The target was a rhodanese-like domain-containing protein from Chitinophaga.

Target sequence: MRQQITTARLFGLEEISPEDVLRRLGEPGVRVIDNNPCASFKRHHIPGARHLDPGDYGAVDLECGQDDVLVFYCSDSLCGAAPYAAKRARNMGFTHVFVMTQGLTAWLKKGYPVKKV

Starting minibinder: NKRKENERELLSMFIENYDKFRENGVSDDEIIDIFYRMARSMYSSGDPRFARKMKKKIIKEIKKRQ

Co-folded model of the target and the binder:
């Protein structure tokens, strides 16, 4: 079967589940990047996430080494912001780049913790 | 400027991989829809005029390959 292909898979990006992200929160060398609108980030985001505009961020904004793990997320599987941002990171030379395709919607539905600004 | 660079980068991501997408069974309509949604989400300010402009560009590029 070809099921509905995700944008991340279309661009050859690795995916990571909300459960795996939750398990890895706080690990050294794991960076979580919120690509939702700024208002959404202020209202709720994954603990420790950094907000970056998918089209305007550069490598220095990630504040990590190219061997660190990067996890990008936005709202849900239809959102293109995180796959775009993640592909940009791969093109910048980061080698361990993941998209949490299920997004913040799934995170919230599972009752996982969030922070606000 | 930065917006023009982002337009070119987004477009090239799809055009350079077009044949691969088709080989994996992704239709032209699916490619256009994914492209539009990515362009729609590209900036936090959310200007749909940019996404509509980019949609027109990808349709034109796909037609050139036919």
């Amino acid at each position: 079967m070809r099921q509905q292909i995700t944008t991340a898979r279309l661009f050859g990006l690795e995916e990571i589940s909300p459960e795996d992200v939750l398990r890895r929160l706080g690990e050294p060398g794991v960076r979580v990047i919120d690509n939702n609108p700024c208002a959404s980030f202020k209202r709720h985001h994954i603990p420790g996430a950094r907000h970056l505009d998918p089209g305007d961020y550069g490598a220095v904004d990630l504040e990590c080494g190219q061997d660190d793990v990067l996890v990008f997320y936005c709202s849900d599987s239809l959102c293109g912001a995180a796959p775009y941002a993640a592909k940009r990171a791969r093109n910048m030379g980061f080698t361990h780049v993941f998209v949490m395709t299920q997004g913040l919607t799934a995170w919230l539905k599972k009752g996982y913790p969030v922070k606000k600004v | 400027n930065k917006r023009k660079e982002n337009e070119r980068e987004l477009l090239s991501m799809f055009i350079e991989n077009y044949d691969k997408f088709r080989e994996n069974g992704v239709s032209d309509d699916e490619i256009i829809d994914i492209f539009y949604r990515m362009a729609r989400s590209m900036y936090s300010s959310g200007d749909p005029r940019f996404a509509r402009k980019m949609k027109k560009k990808i349709i034109k590029e796909i037609k050139k390959r036919q």

Nothing was measured at the bench; all structures and effects on binding were computed predictions.

The first candidate combined p.Glu9Phe, p.Leu10Val, p.Met13Val and p.Asn24Tyr in binder helix 1. With these swaps, engagement with the target was predicted to be impaired. Binder Glu9 had formed a salt bridge with target Arg88 and a hydrogen bond to target Tyr84, against which binder Leu10 and Met13 also rested. The variant could not be placed reliably, and no single swap could be blamed. The starting design remained the parent sequence, the best so far and the base for further swaps.

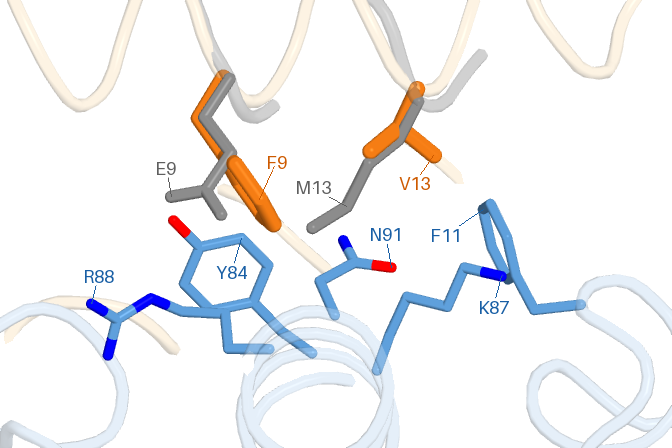
The p.Met13Val and p.Glu9Phe swaps laid onto the parent's pose, with old side chains gray, new ones orange, and target Phe11, Tyr84, Lys87, Arg88 and Asn91 blue. In every panel, a dashed line is a polar contact in that particular model; the text follows the consensus of the predictions, so the two can differ.

The computed read on p.Glu9Trp, p.Gly25Tyr, p.Glu30Asp and p.Arg37Leu together was a probable large loss in affinity. Besides Glu9, this altered binder Gly25 in a loop and Glu30 in helix 2, both partners of target Arg2, and binder Arg37, which had hydrogen-bonded to the backbone of target Leu78. A leucine side chain cannot make that bond, but without a trustworthy pose the cause stayed unresolved.

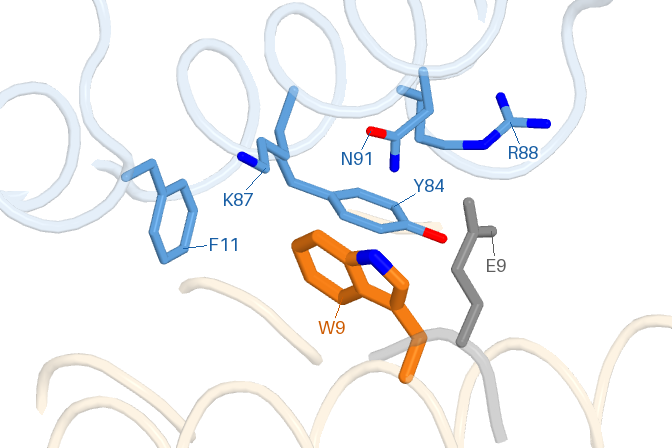
The p.Glu9Trp swap beside target Tyr84, Lys87 and Arg88.

In the p.Met38Gln variant, modelled binding was weaker than in the parent sequence. From binder helix 2, Met38 had nestled against target Phe11, Gly80 and Tyr84. No dependable placement emerged for the variant, though a polar amide presumably suited this largely aromatic patch poorly.

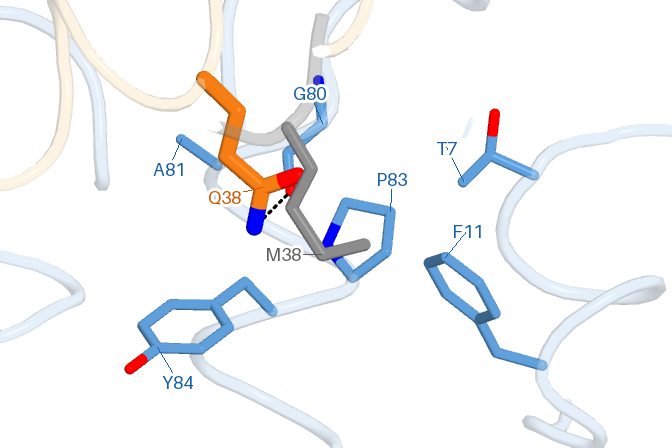
The p.Met38Gln swap among target Phe11, Gly80 and Tyr84.

After p.Ile34Met, the predicted interface was about as stable as before. In binder helix 2, Ile34 had only grazed target Thr7 and Leu10, whereas methionine lay against target Thr7 and Phe11. Binder Glu9 gained a hydrogen bond to target Asn91 but lost its salt bridge to target Arg88. Gains and losses may have cancelled, and the swap was not kept.

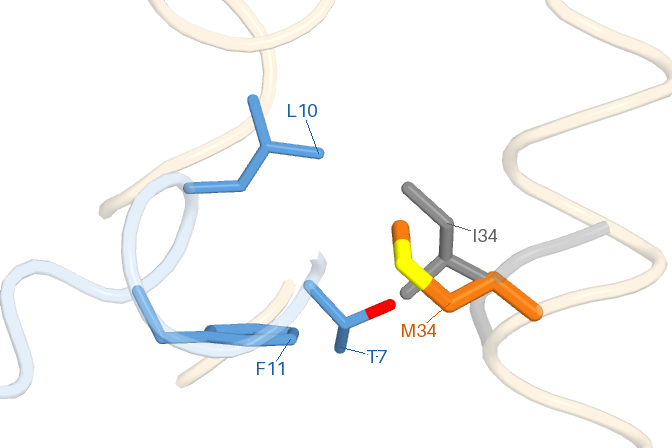
The p.Ile34Met swap near target Thr7, Leu10 and Phe11.

For p.Phe14Lys, the predicted effect on binding was unfavorable. Phe14 in binder helix 1 had leaned on target Phe11, while lysine found no lasting partner on the target. A flexible, charged side chain was probably a poor substitute for one aromatic ring against another.

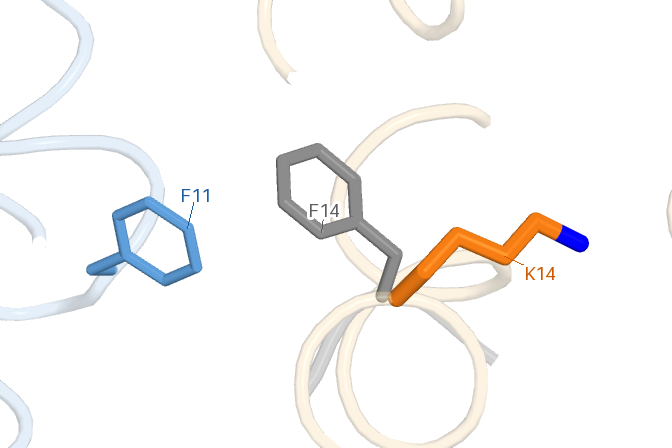
The p.Phe14Lys swap beside target Phe11.

Bearing p.Glu9Trp, p.Phe21Val, p.Met38His and p.Met42Trp, the binder was expected to bind far less strongly. The original side chains, spread over binder helices 1 and 2, had together covered target Leu10, Phe11 and Tyr84. Reshaping so much of that surface may have spoiled the fit, but the variant's position was too uncertain to show how.

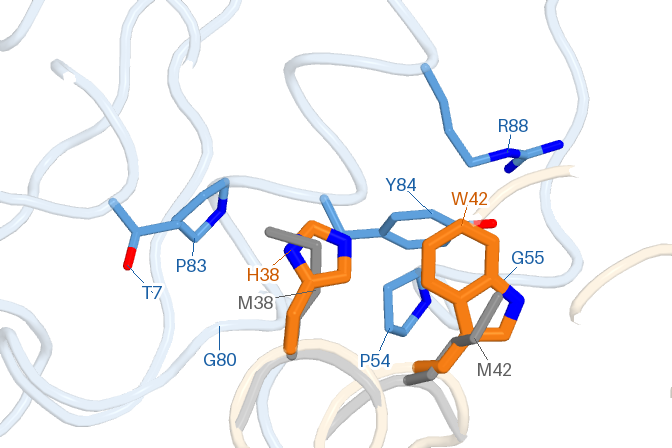
The p.Met38His and p.Met42Trp swaps laid onto the parent's pose, near target Gly55, Gly80 and Tyr84.

When the binder took on p.Asn6Tyr, its predicted engagement was impaired. In helix 1, tyrosine kept asparagine's hydrogen bond to the backbone of target Gly55 and added packing there. Binder Lys2 also gained a salt bridge to target Asp56, and binder Lys20 reached target Leu10. These apparent gains did not explain the result.

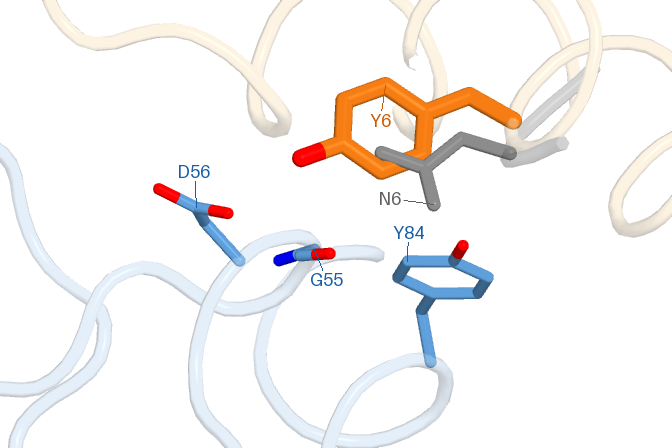
The p.Asn6Tyr swap with target Gly55, Asp56 and Tyr84.

The computed verdict on p.Asn17Ser was a probable large gain in affinity. Asn17 in binder helix 1 had made no consistent target contact, but serine settled against target Phe11. Binder Glu16 gained a salt bridge to target Lys87, and binder Asn6 and Glu9 packed against target Tyr84 as binder Leu10 let go of it. The smaller side chain may have allowed the helix to seat more closely. This candidate became the parent sequence.

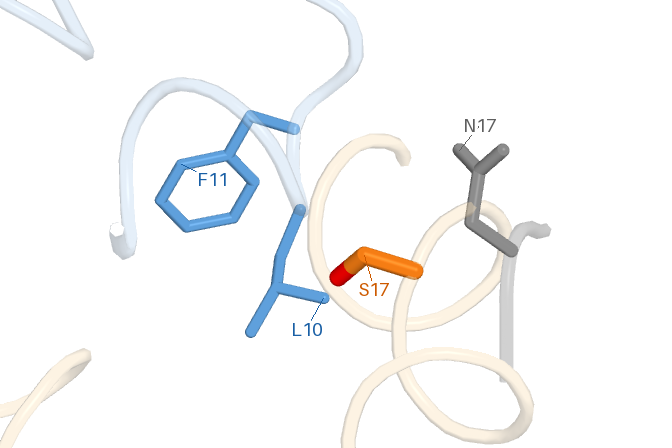
The p.Asn17Ser swap beside target Leu10 and Phe11.

In the p.Phe21Leu variant, predicted binding was far weaker than in the new parent. Phe21 in binder helix 1 had spanned target Thr7, Leu10 and Phe11. Leucine reached only target Leu10, and binder Lys20 and Asn24 lost their packing on that residue. Being hydrophobic was apparently insufficient here without the ring's breadth.

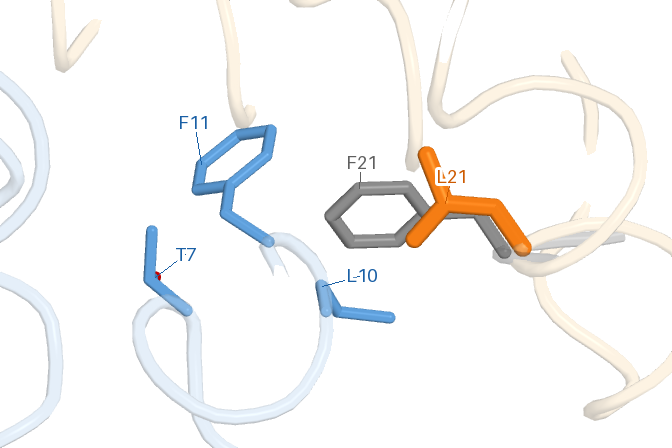
The p.Phe21Leu swap near target Thr7, Leu10 and Phe11.

The modelled interface after p.Met42Val was plausibly more stable. Valine in binder helix 2 preserved methionine's contact with target Tyr84, and its backbone gained a hydrogen bond with the backbone of target Gly55. A shorter hydrophobic side chain perhaps let the main chains approach each other. The swap joined p.Asn17Ser in the parent sequence.

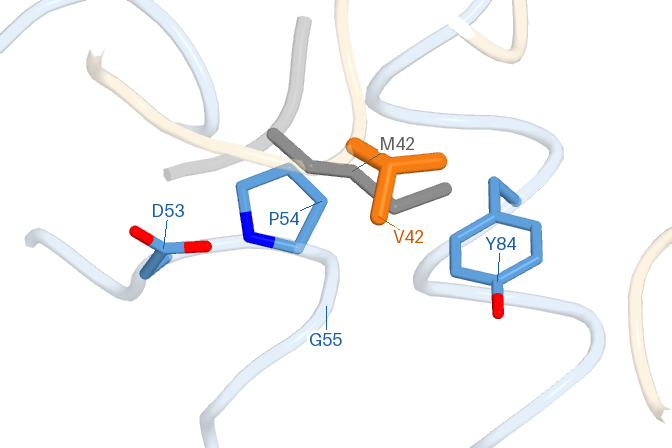
The p.Met42Val swap with target Asp53, Pro54, Gly55 and Tyr84.

For p.Asn6Asp, p.Glu9Phe, p.Asp29Asn and p.Ser44Glu together, the computed effect on binding was essentially null. Binder Phe9 extended that position's packing from target Tyr84 and Arg88 to Lys87 and Asn91, but binder Asp6 lost the hydrogen bonds to target Gly55 and Tyr84. In a binder loop, Glu44 reached target Pro37 and Cys38 while bringing negative charge close to target Asp53. Binder position 29 stayed off the interface. Opposing effects may have balanced, and the parent sequence stood.

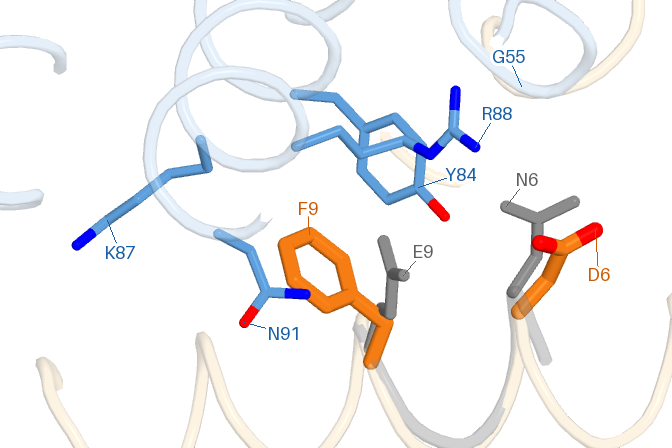
The p.Glu9Phe and p.Asn6Asp swaps near target Gly55, Tyr84 and Arg88.

Carrying p.Glu5Arg, p.Glu9Met, p.Lys20Arg and p.Lys55Arg, the binder was predicted to bind more strongly. In helix 1, Met9 lay along target Tyr84, Lys87, Arg88 and Asn91, a wider reach than glutamate's. Binder Arg5 gained a hydrogen bond to the backbone of target Gly55, despite nearing the like charge of target Arg88. At binder position 20, a hydrogen bond shifted from the backbone of target Arg9 to that of target Leu10, while binder position 55 in helix 3 remained unengaged. No swap could be credited alone, and all entered the parent sequence.

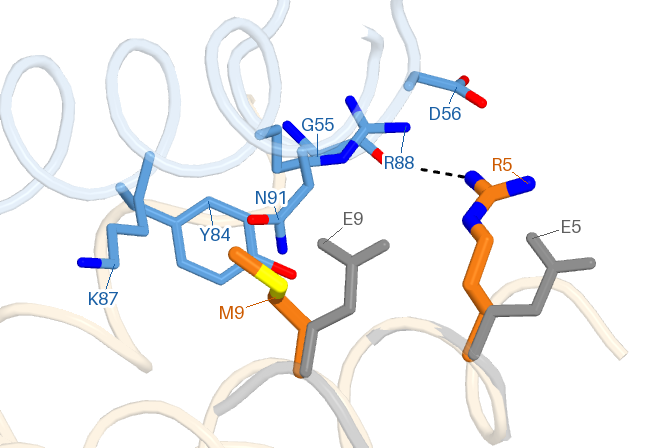
The p.Glu9Met and p.Glu5Arg swaps with target Gly55, Tyr84, Lys87, Arg88 and Asn91.

With p.Ser41Ala, engagement was expected to be preserved. Alanine in binder helix 2 still rested on target Ala81, although serine's hydrogen bond to that residue's backbone was gone. The hydroxyl therefore seemed to contribute little, perhaps because bonding to the target meant giving up water. The parent kept serine.

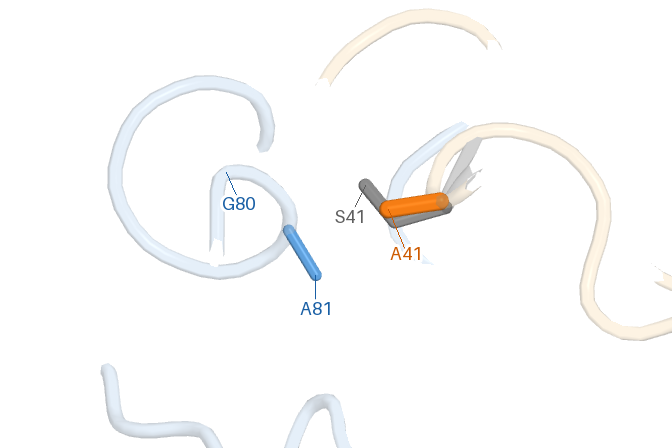
The p.Ser41Ala swap beside target Gly80 and Ala81.

The prediction for p.Met38His pointed to a large loss in affinity. Histidine in binder helix 2 retained contact with target Phe11 and Gly80 but lost target Tyr84, and binder Ile34 moved from target Phe11 to Thr7. Together with the glutamine result, this suggested that the site preferred a flexible, nonpolar side chain.

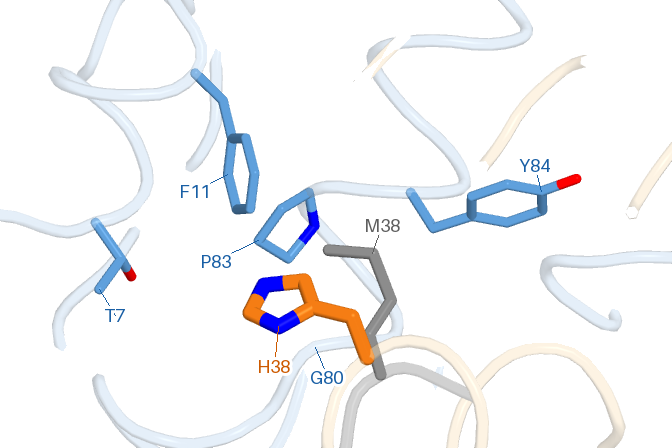
The p.Met38His swap among target Phe11, Gly80 and Tyr84.

In the p.Asn24Tyr variant, computed binding was about as strong as in the parent sequence. From binder helix 1, both asparagine and tyrosine touched target Ile5 and Leu10. The larger ring found no new partner and was not carried forward.

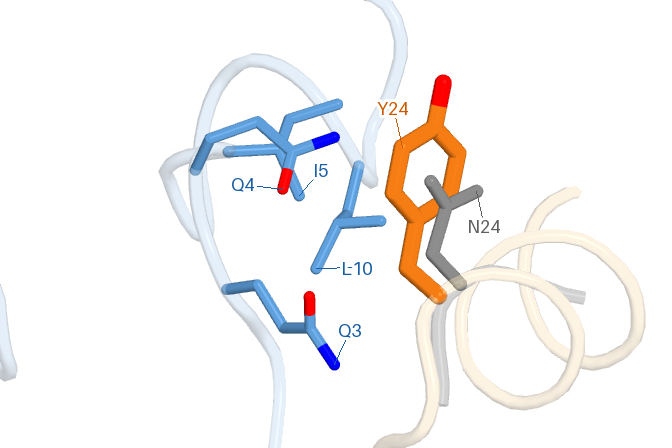
The p.Asn24Tyr swap near target Gln3, Gln4, Ile5 and Leu10.

After p.Phe21Tyr, the predicted interface was far less stable. Tyrosine hydrogen-bonded to target Thr7 and still touched target Leu10, but no longer packed against target Thr7 or Phe11. Binder Arg20 lost its hydrogen bond, and binder Asn24 and Ile34 lost packing. The added hydroxyl probably displaced the ring; as with leucine, the setback coincided with losing target Phe11.

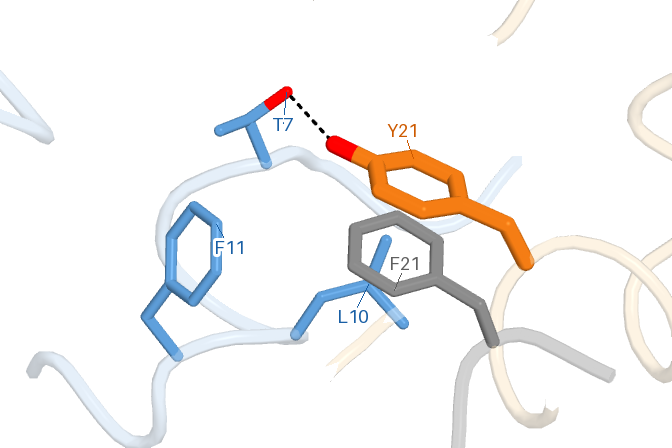
The p.Phe21Tyr swap with target Thr7, Leu10 and Phe11.

For p.Arg40Leu, the modelled effect on binding was negligible. Neither side chain at this position in binder helix 2 held a persistent target contact, which likely explained why removing the charge mattered so little. The parent sequence was unchanged.

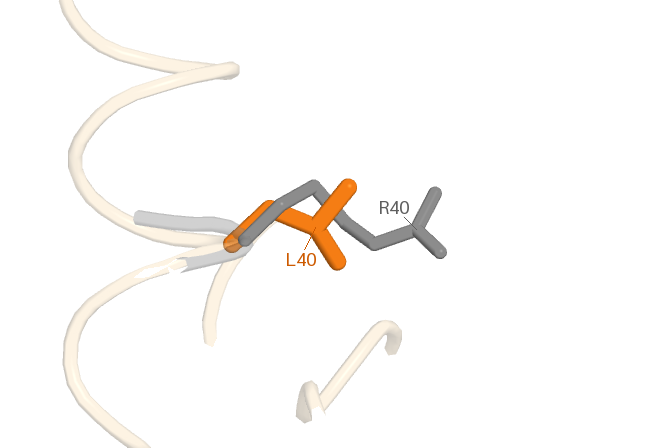
The p.Arg40Leu swap, with no target residue near enough to be drawn.

Bearing p.Lys2Arg, the binder was expected to bind with much the same strength. At the start of helix 1, arginine reproduced lysine's packing and salt bridge with target Asp56. Either positive side chain seemed to serve, and lysine was retained.

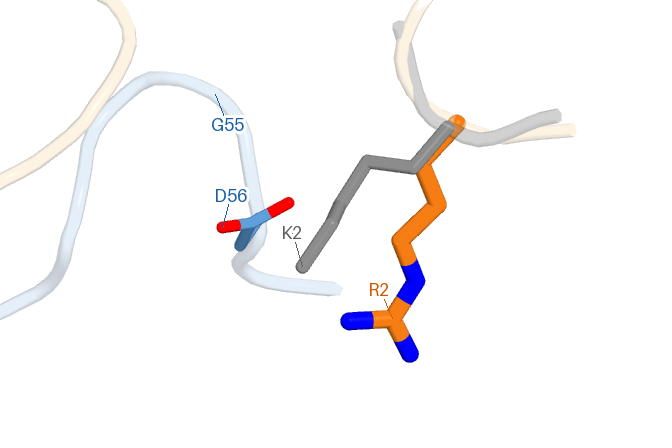
The p.Lys2Arg swap beside target Gly55 and Asp56.

The best design overall carried p.Glu5Arg, p.Glu9Met, p.Asn17Ser, p.Lys20Arg, p.Met42Val and p.Lys55Arg. It was predicted to bind far better than the starting design, with a confidently modelled interface.

Final sequence: NKRKRNERMLLSMFIESYDRFRENGVSDDEIIDIFYRMARSVYSSGDPRFARKMRKKIIKEIKKRQ

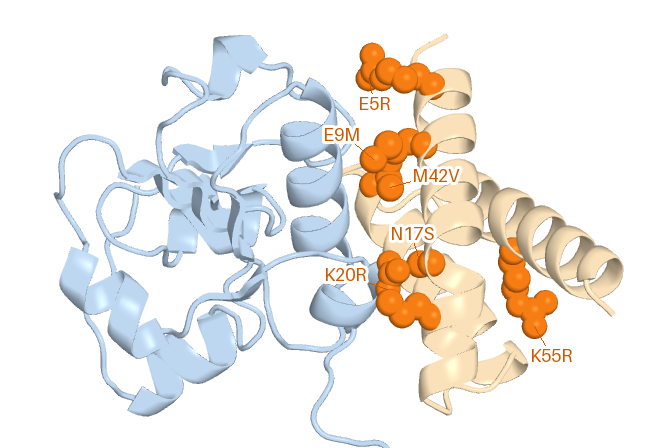
The whole final complex, with the target pale blue, the binder pale orange, and side chains that differ from the start as orange spheres.

The predictions favored a close, largely nonpolar fit of binder helices 1 and 2 over target Leu10, Phe11 and Tyr84. On the binder, single swaps supported phenylalanine at 14 and 21, methionine at 38, a small serine at 17 and a compact valine at 42. Binder Met9 and Met13 extended this surface, although Met9, like Arg5 and Arg20, was favored only within a group, and Met13 was never changed alone. Around the core, the models paired a positive side chain at binder position 2 with target Asp56, binder Asn6 with target Gly55 and Tyr84, and binder Glu16 with target Lys87.

Binder positions 24, 34, 40 and 41 tolerated the single swaps tried, without predicted benefit. The predictions argued against polar replacements at binder position 38, lysine at 14, tyrosine at 6, and either shrinking or hydroxylating Phe21, even in exchange for a new hydrogen bond.